Changes to a nanobody directed at a bacterial ACT domain

The site on this bacterial ACT domain-containing protein posed a problem of mixed chemistry. It spanned a helix, a loop and a strand, where charged side chains and backbone polar groups lay among small hydrophobic patches. A binder had to cover those patches while replacing the hydrogen bonds that the polar groups would otherwise make with water. All structures and binding effects described here were computed, and none was measured.

Target sequence: MHAFHIHYRNTQGTLMRILTAVSRRGLEIHYLRALSSGSEHRADILLEVNPKQIGQLCRDWHAIVDVTDVRVGSPTPEMLGAAAGFGGPHPPASAGASGRSATAAMA

Starting nanobody (117 residues): QVQLVESGGGLVQAGGSLRLSCAASGIILSEGIVAWYRQDPGKQRALVARILDDGGTVYDDSVKGRFTISRDNAKNTVHLQMNSLKPEDTAVYYCNAYDIEGSETYWGQGTQVTVSS

Computed backbone of the complex, before any changes:
């Protein structure tokens, strides 16, 4: 399991291109979160991939003009907990302090 | 350690040309993804052009047909040929290199480009 943090600009078309790179390779998305603040956007994606596939994805994503940075790391406890907790209560606890740009994602 | 050094900036008249260079040490540019970004005062850096390790290129729409990114593997250098310059092209230009294997990003210190009308 590897976590990918993809920074990009401005359009919902860009997010779909990011996700299309994953789906064209037949990869299962175990966790996805899309965040925005002003003009800055980040997609956080949890994938089961080998080192060769990591390189291929990073190249595919950098071919997208609006992608500005790609970071690869270990899954966070939040990502693993959210993926393992799927099928639990929905929606999550009340959204009293959610960020302005947070999506209405069910975690 | 990795260093990226930009050169070739300066003052030029509208319609003129400049050639920016980014020379690298501590990283092999032909094995990474190299880009030029620009920064306007008070704004975040924006992509201008990118060259992939396979030689594929990506351009912002505002520079297509006027700017060309290229790589000189023998000199470990990436260039941005900037033609038909406009006052709107005035900015600080940064070289950026992404090390695919290490998943690390490196920045140069920037070079000023000023286009007078």
């Amino acid at each position: 399991m590897h976590a990918f943090h993809i920074h990009y600009r401005n359009t919902q078309g860009t997010l779909m291109r990011i996700l299309t790179a994953v789906s064209r390779r037949g990869l299962e998305i175990h966790y996805l979160r899309a965040l925005s603040s002003g003009s800055e956007h980040r997609a956080d994606i949890l994938l089961e991939v080998n080192p060769k596939q990591i390189g291929q994805l990073c190249r595919d994503w950098h071919a997208i003009v609006d992608v500005t940075d790609v970071r690869v790391g270990s899954p966070t406890p939040e990502m693993l907990g959210a993926a393992a907790g799927f099928g639990g209560p929905h929606p999550p606890a009340s959204a009293g302090a959610s960020g302005r740009s947070a999506t209405a994602a069910m975690a | 350690q990795v260093q990226l050094v930009e050169s070739g900036g300066g003052l030029v008249q509208a319609g003129g040309s400049l050639r920016l260079s980014c020379a690298a040490s501590g990283i092999i540019l032909s094995e990474g993804i190299v880009a030029w970004y620009r920064q306007d005062p008070g704004k975040q850096r924006a992509l201008v052009a990118r060259i992939l390790d396979d030689g594929g290129t990506v351009y912002d729409d505002s520079v297509k047909g006027r700017f060309t990114i290229s790589r000189d593997n023998a000199k470990n250098t990436v260039h941005l040929q900037m033609n038909s310059l406009k006052p709107e092209d005035t900015a600080v230009y940064y070289c950026n290199a992404y090390d695919i294997e290490g998943s690390e990003t490196y920045w140069g210190q920037g070079t000023q480009v000023t286009v007078s009308s």

Residues were numbered sequentially along each chain, without an antibody numbering scheme. Each step changed the binder and was compared with the working design, the best found up to that point.

Step 1. R50K/D53L/Y98K altered three binder contacts. In CDR2, Arg50 had hydrogen-bonded to the backbone of target His62, Ile64 and Val67, and Asp53 had formed a salt bridge with target Arg59. In CDR3, Tyr98 had rested against target His62 and bonded to the Val70 backbone. The combination was predicted to be unfavorable for binding and was dropped. No reliable pose emerged. Lysine probably could not reproduce arginine's spread of hydrogen bonds, and leucine offered no charge, but the effects could not be separated.

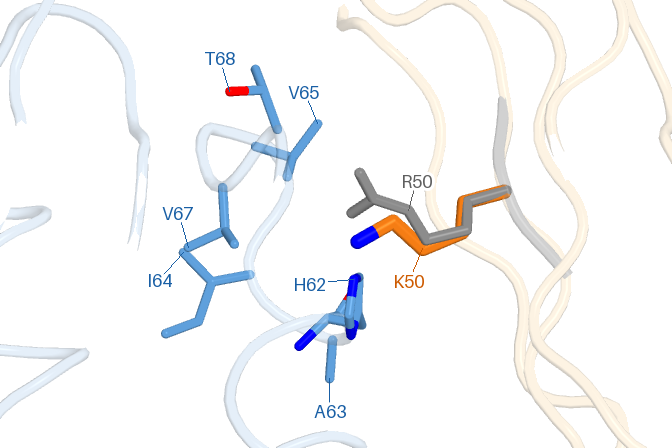
R50K laid onto the earlier pose near target His62, Ile64 and Val67, with the old side chain gray, the new one orange and target residues blue. Throughout, dashed lines are the polar contacts of just the one model drawn; the text follows the consensus of the predictions, so the two can differ.

Step 2. V58N/S103A/T105Y replaced Val58, which had touched target Ala63 and Val65; Ser103, which had bonded to the target Val72 backbone; and Thr105, which had bonded to target Asp69. With these changes the binder was expected to bind more avidly, and it became the working design. Asn58 bonded to the backbone of target His62 and Ala63 while still touching Val65, and Ala103 lay against target Val72. Tyr105 bonded to target His62 and the Val70 backbone and covered Asp69. The added hydrogen bonds plausibly outweighed those lost, though no single change could be credited.

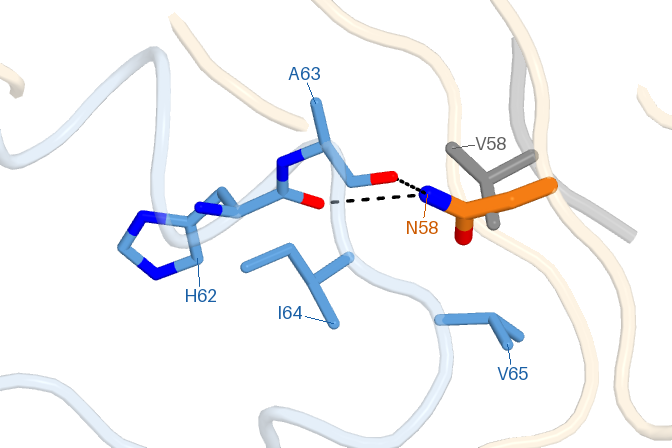
V58N beside target His62, Ala63 and Val65.

Step 3. I33T/R50P/I100N changed Ile33 in CDR1, which had touched target His62; Arg50, with its three backbone partners; and Ile100, which by then lay against target Gly55. There was reason to expect much weaker binding, and the variant was discarded. It could not be placed with confidence. Proline has no hydrogen-bond donor and may have distorted the binder's strand, while both isoleucine replacements gave up hydrophobic surface.

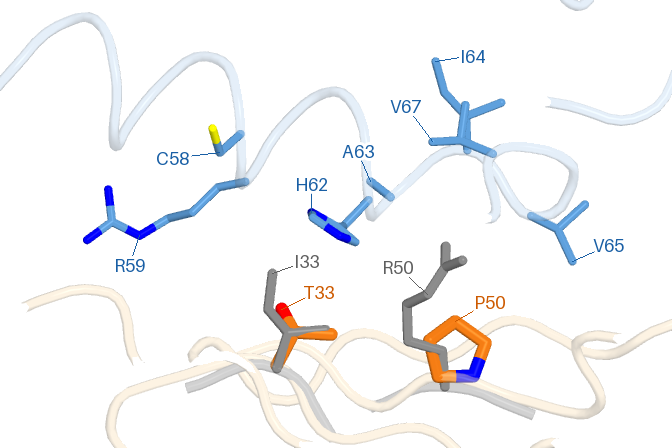
R50P and I33T laid onto the earlier pose near target Arg59, His62, Ile64 and Val67.

Step 4. E31L/N58V/Y105N changed Glu31, which had no lasting target contact, removed Asn58's bonds to the target loop, and replaced Tyr105, which had reached target His62, Asp69 and Val70. Predicted affinity went down, and the working design stood. The variant's pose was uncertain. Undoing most of the contacts gained in step 2 was a likely cause.

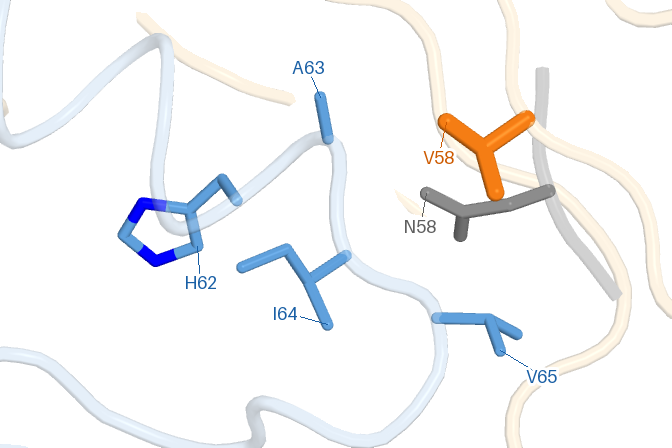
N58V beside target His62, Ala63 and Val65.

Step 5. I33Y/N58D enlarged the residue touching target His62 and put a charge on the one bonded to the target His62 and Ala63 backbone. The substitutions greatly reduced predicted affinity and were not kept. No dependable complex was obtained. Tyrosine may have been too bulky, and aspartate, unlike asparagine, cannot donate hydrogen bonds to backbone carbonyls.

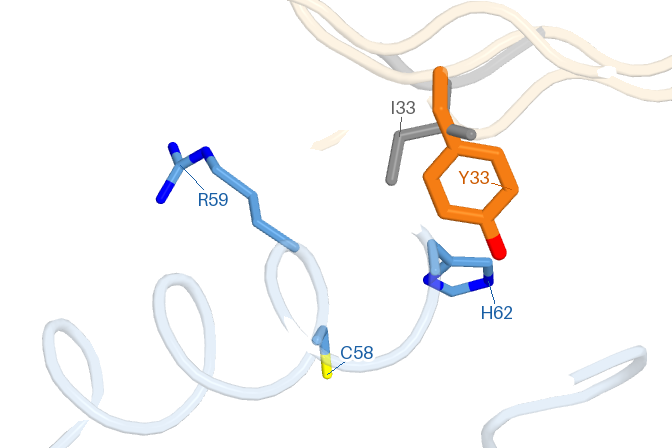
I33Y laid onto the earlier pose near target Cys58, Arg59 and His62.

Step 6. G32A/I33V/Y59V changed Gly32, which had no steady contact; Ile33, against target His62; and Tyr59, which had only grazed target Val65. The set was predicted to be about neutral for binding and was not adopted. Val33 touched target Arg59 and His62, while Ala32 and Val59 made no lasting contact. Binder Asp54 gained a salt bridge with target Arg59, but Leu47 left target Val65 and Asn58 lost its bond to target His62. These and other small gains and losses apparently cancelled.

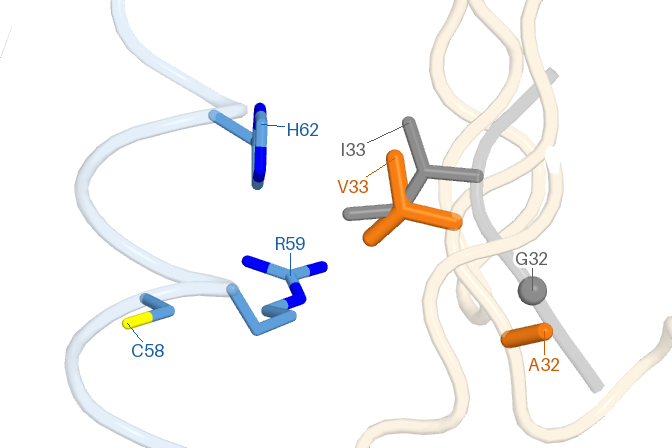
I33V and G32A near target Cys58, Arg59 and His62.

Step 7. I100T/Y105H replaced the isoleucine against target Gly55 and the tyrosine spanning target His62, Asp69 and Val70. The binder was expected to bind far less avidly, so neither change was retained. Its placement was unresolved. Threonine offered less nonpolar surface, and histidine may have been too short to stand in for tyrosine.

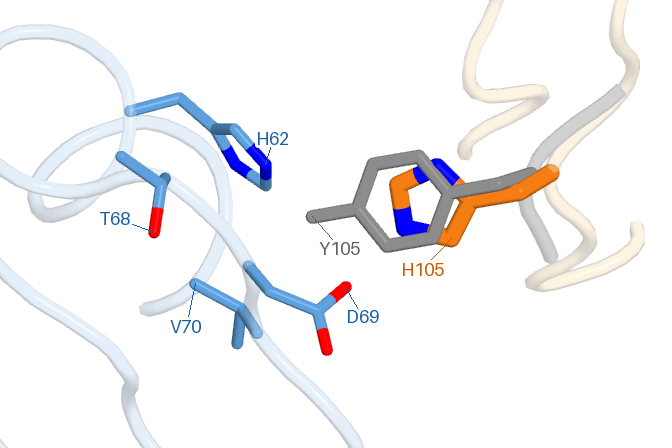
Y105H laid onto the earlier pose near target His62, Asp69 and Val70.

Step 8. L52E/N58S/I100L changed Leu52, which had covered target His62 and Ala63, along with Asn58 at the target loop and Ile100 at target Gly55. The calculations gave reason to expect much weaker binding, and the working design was unchanged. No convincing pose was found. Glutamate may have been costly to bury, serine too short to reach the loop, or leucine the wrong shape for the helix.

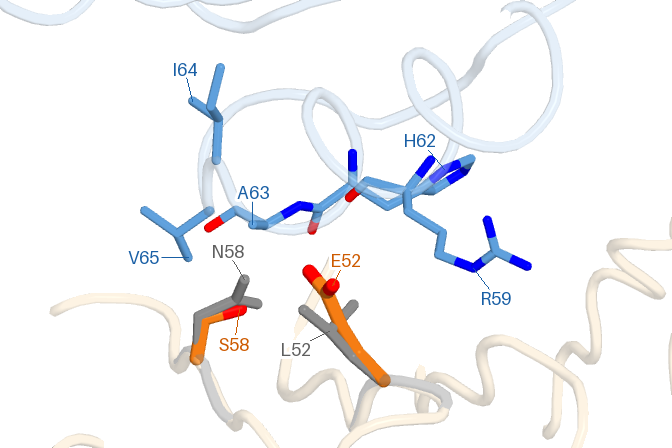
L52E and N58S laid onto the earlier pose near target His62, Ala63 and Val65.

Step 9. L52E/Y98M changed the leucine over target His62 and Ala63 together with Tyr98, which then touched target Cys58 and His62. Predicted affinity fell sharply, and the pair was rejected. The pose was again undefined. L52E was common to this step and the previous one, which suggested a penalty for charge there, although it was never tested alone.

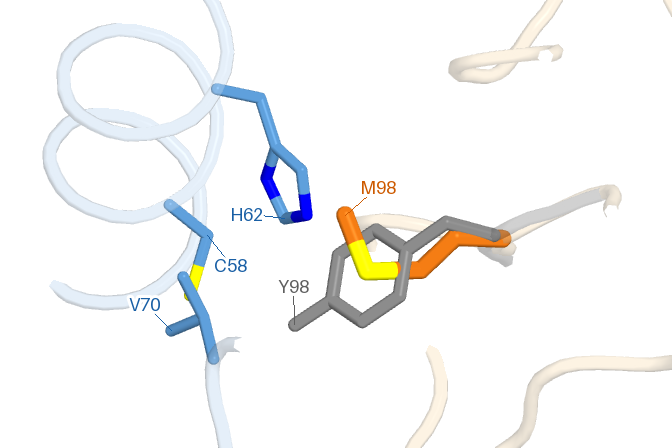
Y98M laid onto the earlier pose near target Cys58, His62 and Val70.

Step 10. I33F/R50D/Y59Q replaced Ile33 at target His62, Arg50 at the target loop backbone, and Tyr59 at the fringe of target Val65. The substitutions reduced computed affinity greatly and were set aside. The variant had no trustworthy pose. Aspartate would probably repel the carbonyls that arginine had engaged, and phenylalanine may have crowded His62.

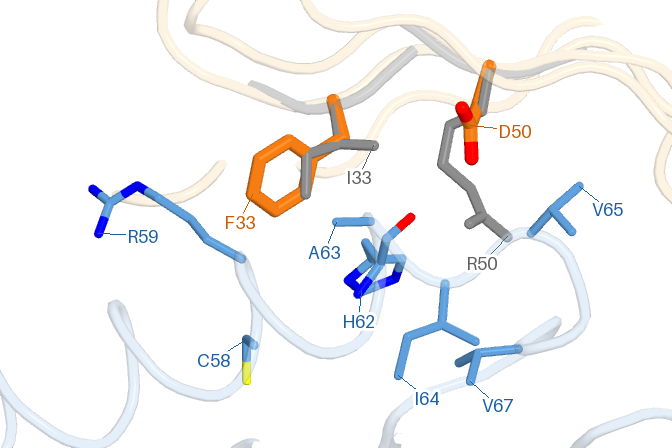
R50D and I33F laid onto the earlier pose near target Arg59, His62, Ile64 and Val67.

Step 11. Y98L/G102R replaced Tyr98, against target Cys58 and His62, and Gly102, which had no steady contact. The pair was predicted to be highly favorable for binding and was carried forward. The binder shifted on the target. Leu98 touched target Cys58, while Arg102 found no lasting partner. Binder Ile33 reached target Arg59, and framework Tyr37 and Arg45 engaged target Asp69, the latter through a salt bridge. Binder Leu47 left target Val65, and Asn58 lost its bonds to target His62 and Ala63. Leucine's particular shape may have allowed closer seating, but an indirect effect of Arg102 on CDR3 was also possible.

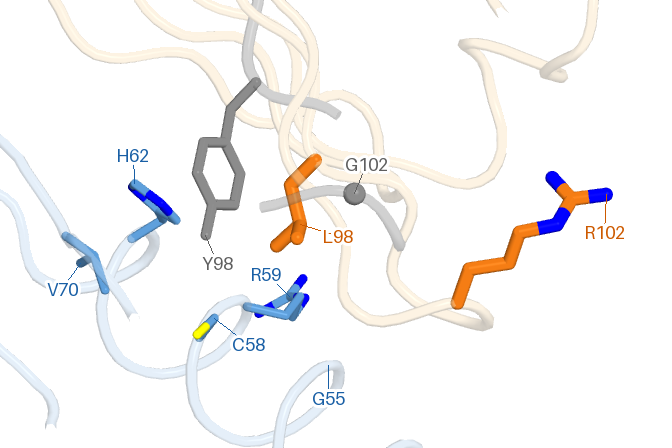
Y98L and G102R near target Cys58, Arg59 and His62.

Step 12. I33T/D54S changed Ile33, now against target Arg59 and His62, and Asp54, now salt-bridged to that arginine. With both changes the binder was expected to bind much less avidly, and they were dropped. Thr33 kept only His62, Ser54 scarcely reached Arg59, and binder Asp53 no longer rested on it. Binder Leu98 gained contact with Arg59, but this seemingly did not offset the lost charge pairing and packing.

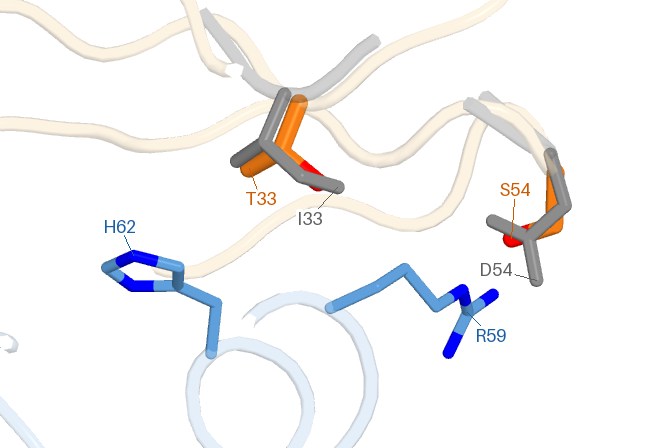
I33T and D54S near target Arg59 and His62.

Step 13. G32A/I33V changed the non-contacting Gly32 and shortened Ile33 at target Arg59 and His62. There was reason to expect stronger binding, and this became the working design. Val33 kept both contacts and Ala32 added none, so the contacts did not explain the gain. Alanine may have stiffened CDR1. The same pair had appeared in step 6, but alongside Y59V and before the pose shifted.

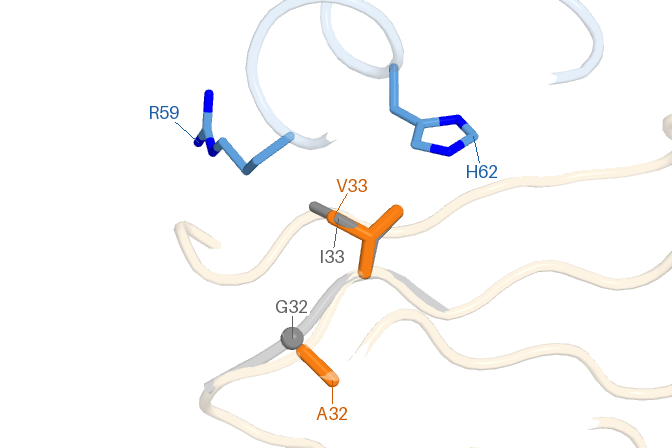
I33V and G32A near target Arg59 and His62, with the old binder laid onto the new pose.

Step 14. R50Q/A103H/Y105W replaced Arg50 at the target loop backbone; Ala103, now against target Pro51 and Ile54; and Tyr105, which both touched and bonded to target His62. Predicted affinity dropped steeply, and the variant was not kept. No credible pose resulted. Glutamine had fewer donors than arginine, and the two larger rings may not have fitted.

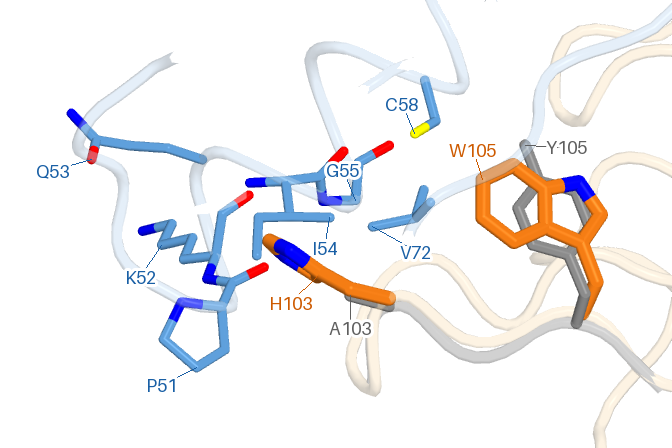
Y105W and A103H laid onto the earlier pose near target Pro51, Ile54, Cys58 and Val72.

Step 15. D54Q/Y105L replaced the aspartate paired with target Arg59 and the tyrosine bonded to target His62. The substitutions greatly reduced modelled affinity and were discarded. Gln54 only brushed Arg59, and Leu105 held no steady contact. Binder Tyr37 and Arg45 also lost their contacts with target Asp69, although Arg45 escaped the like charge of target Arg71. Losing polar contacts on both the helix and the strand probably accounted for the decline.

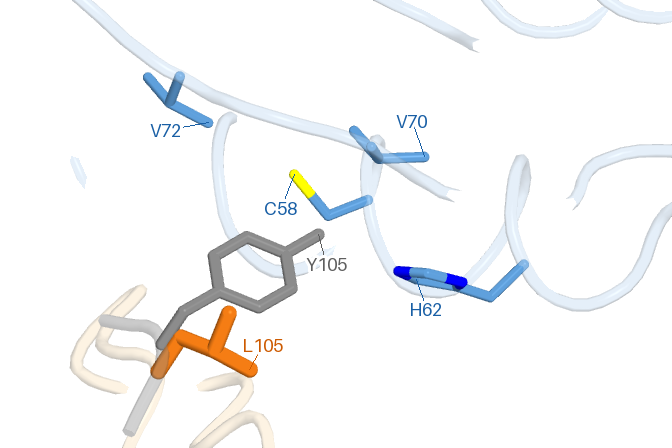
Y105L near target Cys58, His62 and Val70.

Step 16. V33T/A103S introduced hydroxyls at Val33, against target Arg59 and His62, and Ala103, against target Pro51 and Ile54. The pair was predicted to be very unfavorable for binding, and the working design stood. The pose moved, and Thr33 touched only His62, as in step 12. Ser103 bonded to the backbone of target Pro51 and Gly55 and still touched Ile54. Those bonds may not have repaid the cost of drawing two hydroxyls out of water.

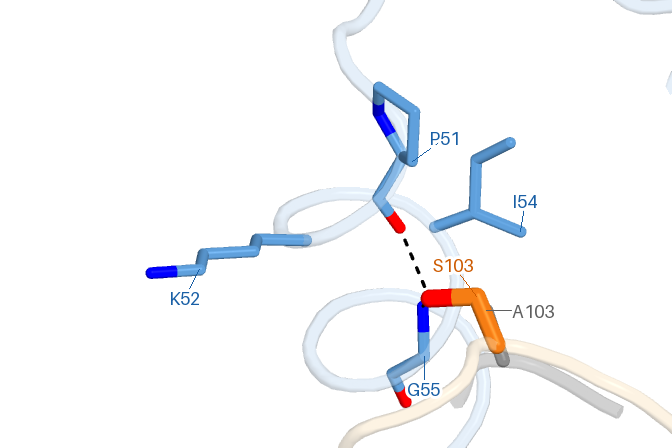
A103S near target Pro51, Ile54 and Gly55.

Step 17. V33L/L98I changed the branching of Val33, at target Arg59 and His62, and of Leu98, at target Cys58 and Arg59. The binder was expected to bind far less avidly, and the changes were not adopted. Its position on the target was uncertain. Both residues remained hydrophobic, so shape probably mattered at one or both sites.

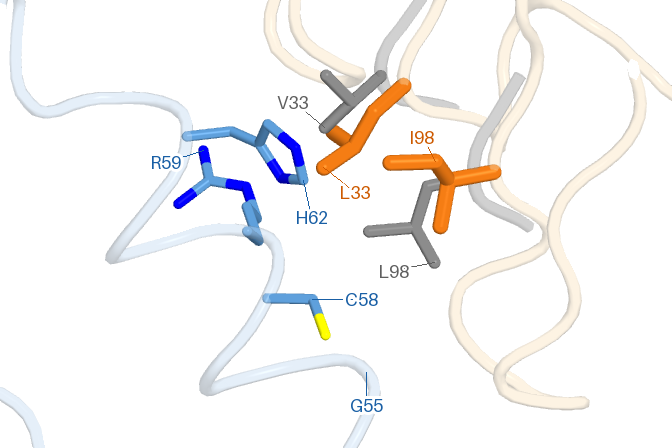
V33L and L98I near target Cys58, Arg59 and His62.

Step 18. I100D/Y105N replaced Ile100, which had covered target Gly55, Gln56 and Arg59, and Tyr105 at target His62. There was reason to expect much weaker binding, and the pair was rejected. No firm pose was predicted. Any attraction between aspartate and Arg59 apparently failed to compensate for removing two large packing surfaces.

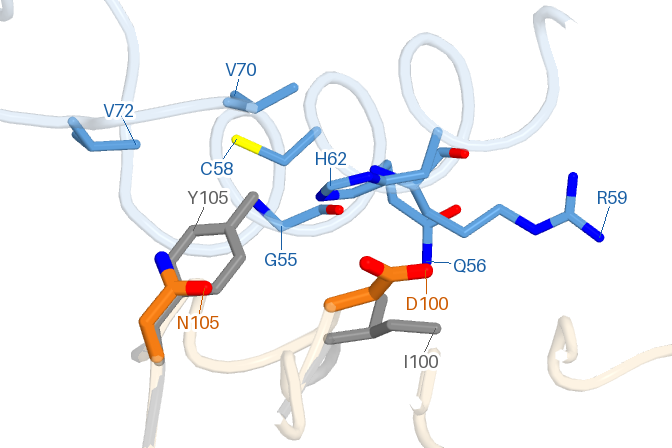
Y105N and I100D laid onto the earlier pose near target Gly55, Gln56, Arg59 and His62.

The best design was that of step 13, carrying G32A/I33V/V58N/Y98L/G102R/S103A/T105Y. It was predicted to bind far better than the starting nanobody, through a confidently modelled interface.

Final sequence: QVQLVESGGGLVQAGGSLRLSCAASGIILSEAVVAWYRQDPGKQRALVARILDDGGTNYDDSVKGRFTISRDNAKNTVHLQMNSLKPEDTAVYYCNALDIERAEYYWGQGTQVTVSS

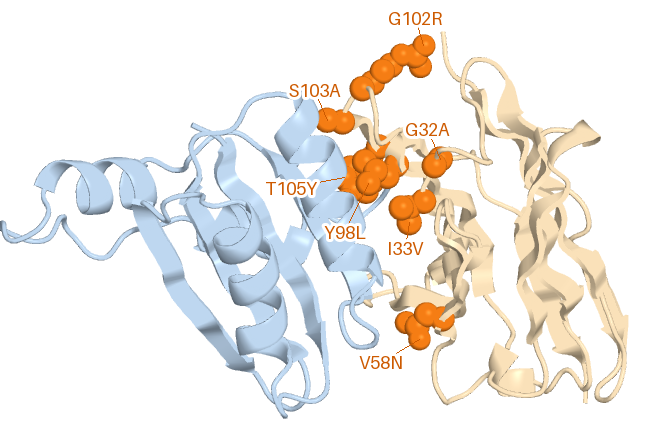
The final complex, with the target pale blue, the binder pale orange and side chains that differ from the start as orange spheres.

The predictions favored a binder built around target Arg59 and His62, although every change was tested in combination. Target Arg59 was paired with two carboxylates, binder Asp53 and Asp54. Target His62 was enclosed by binder Val33, Arg50, Leu52 and Tyr105, the last also supplying a hydrogen bond. The target loop suited hydrogen-bond donors: binder Arg50 for the backbone of His62, Ile64 and Val67, and Asn58 for that of Val65. Along the target helix, closely fitted nonpolar side chains were preferred, with binder Leu98 at Cys58, Ile100 at Gly55 and Gln56, and Ala103 at Pro51 and Ile54. The binder's framework completed the interface, with Tyr37 and Leu47 at target Thr68, Arg45 at target Asp69, and Asp60 at target Arg9.

The predictions argued against replacing binder Arg50, Ile100 or Tyr105, removing the charge at position 54, or placing an acid at 52 or 58. At binder position 33 they favored valine, with isoleucine workable, over threonine, leucine or an aromatic ring, and at 98 they favored leucine over the other residues tried.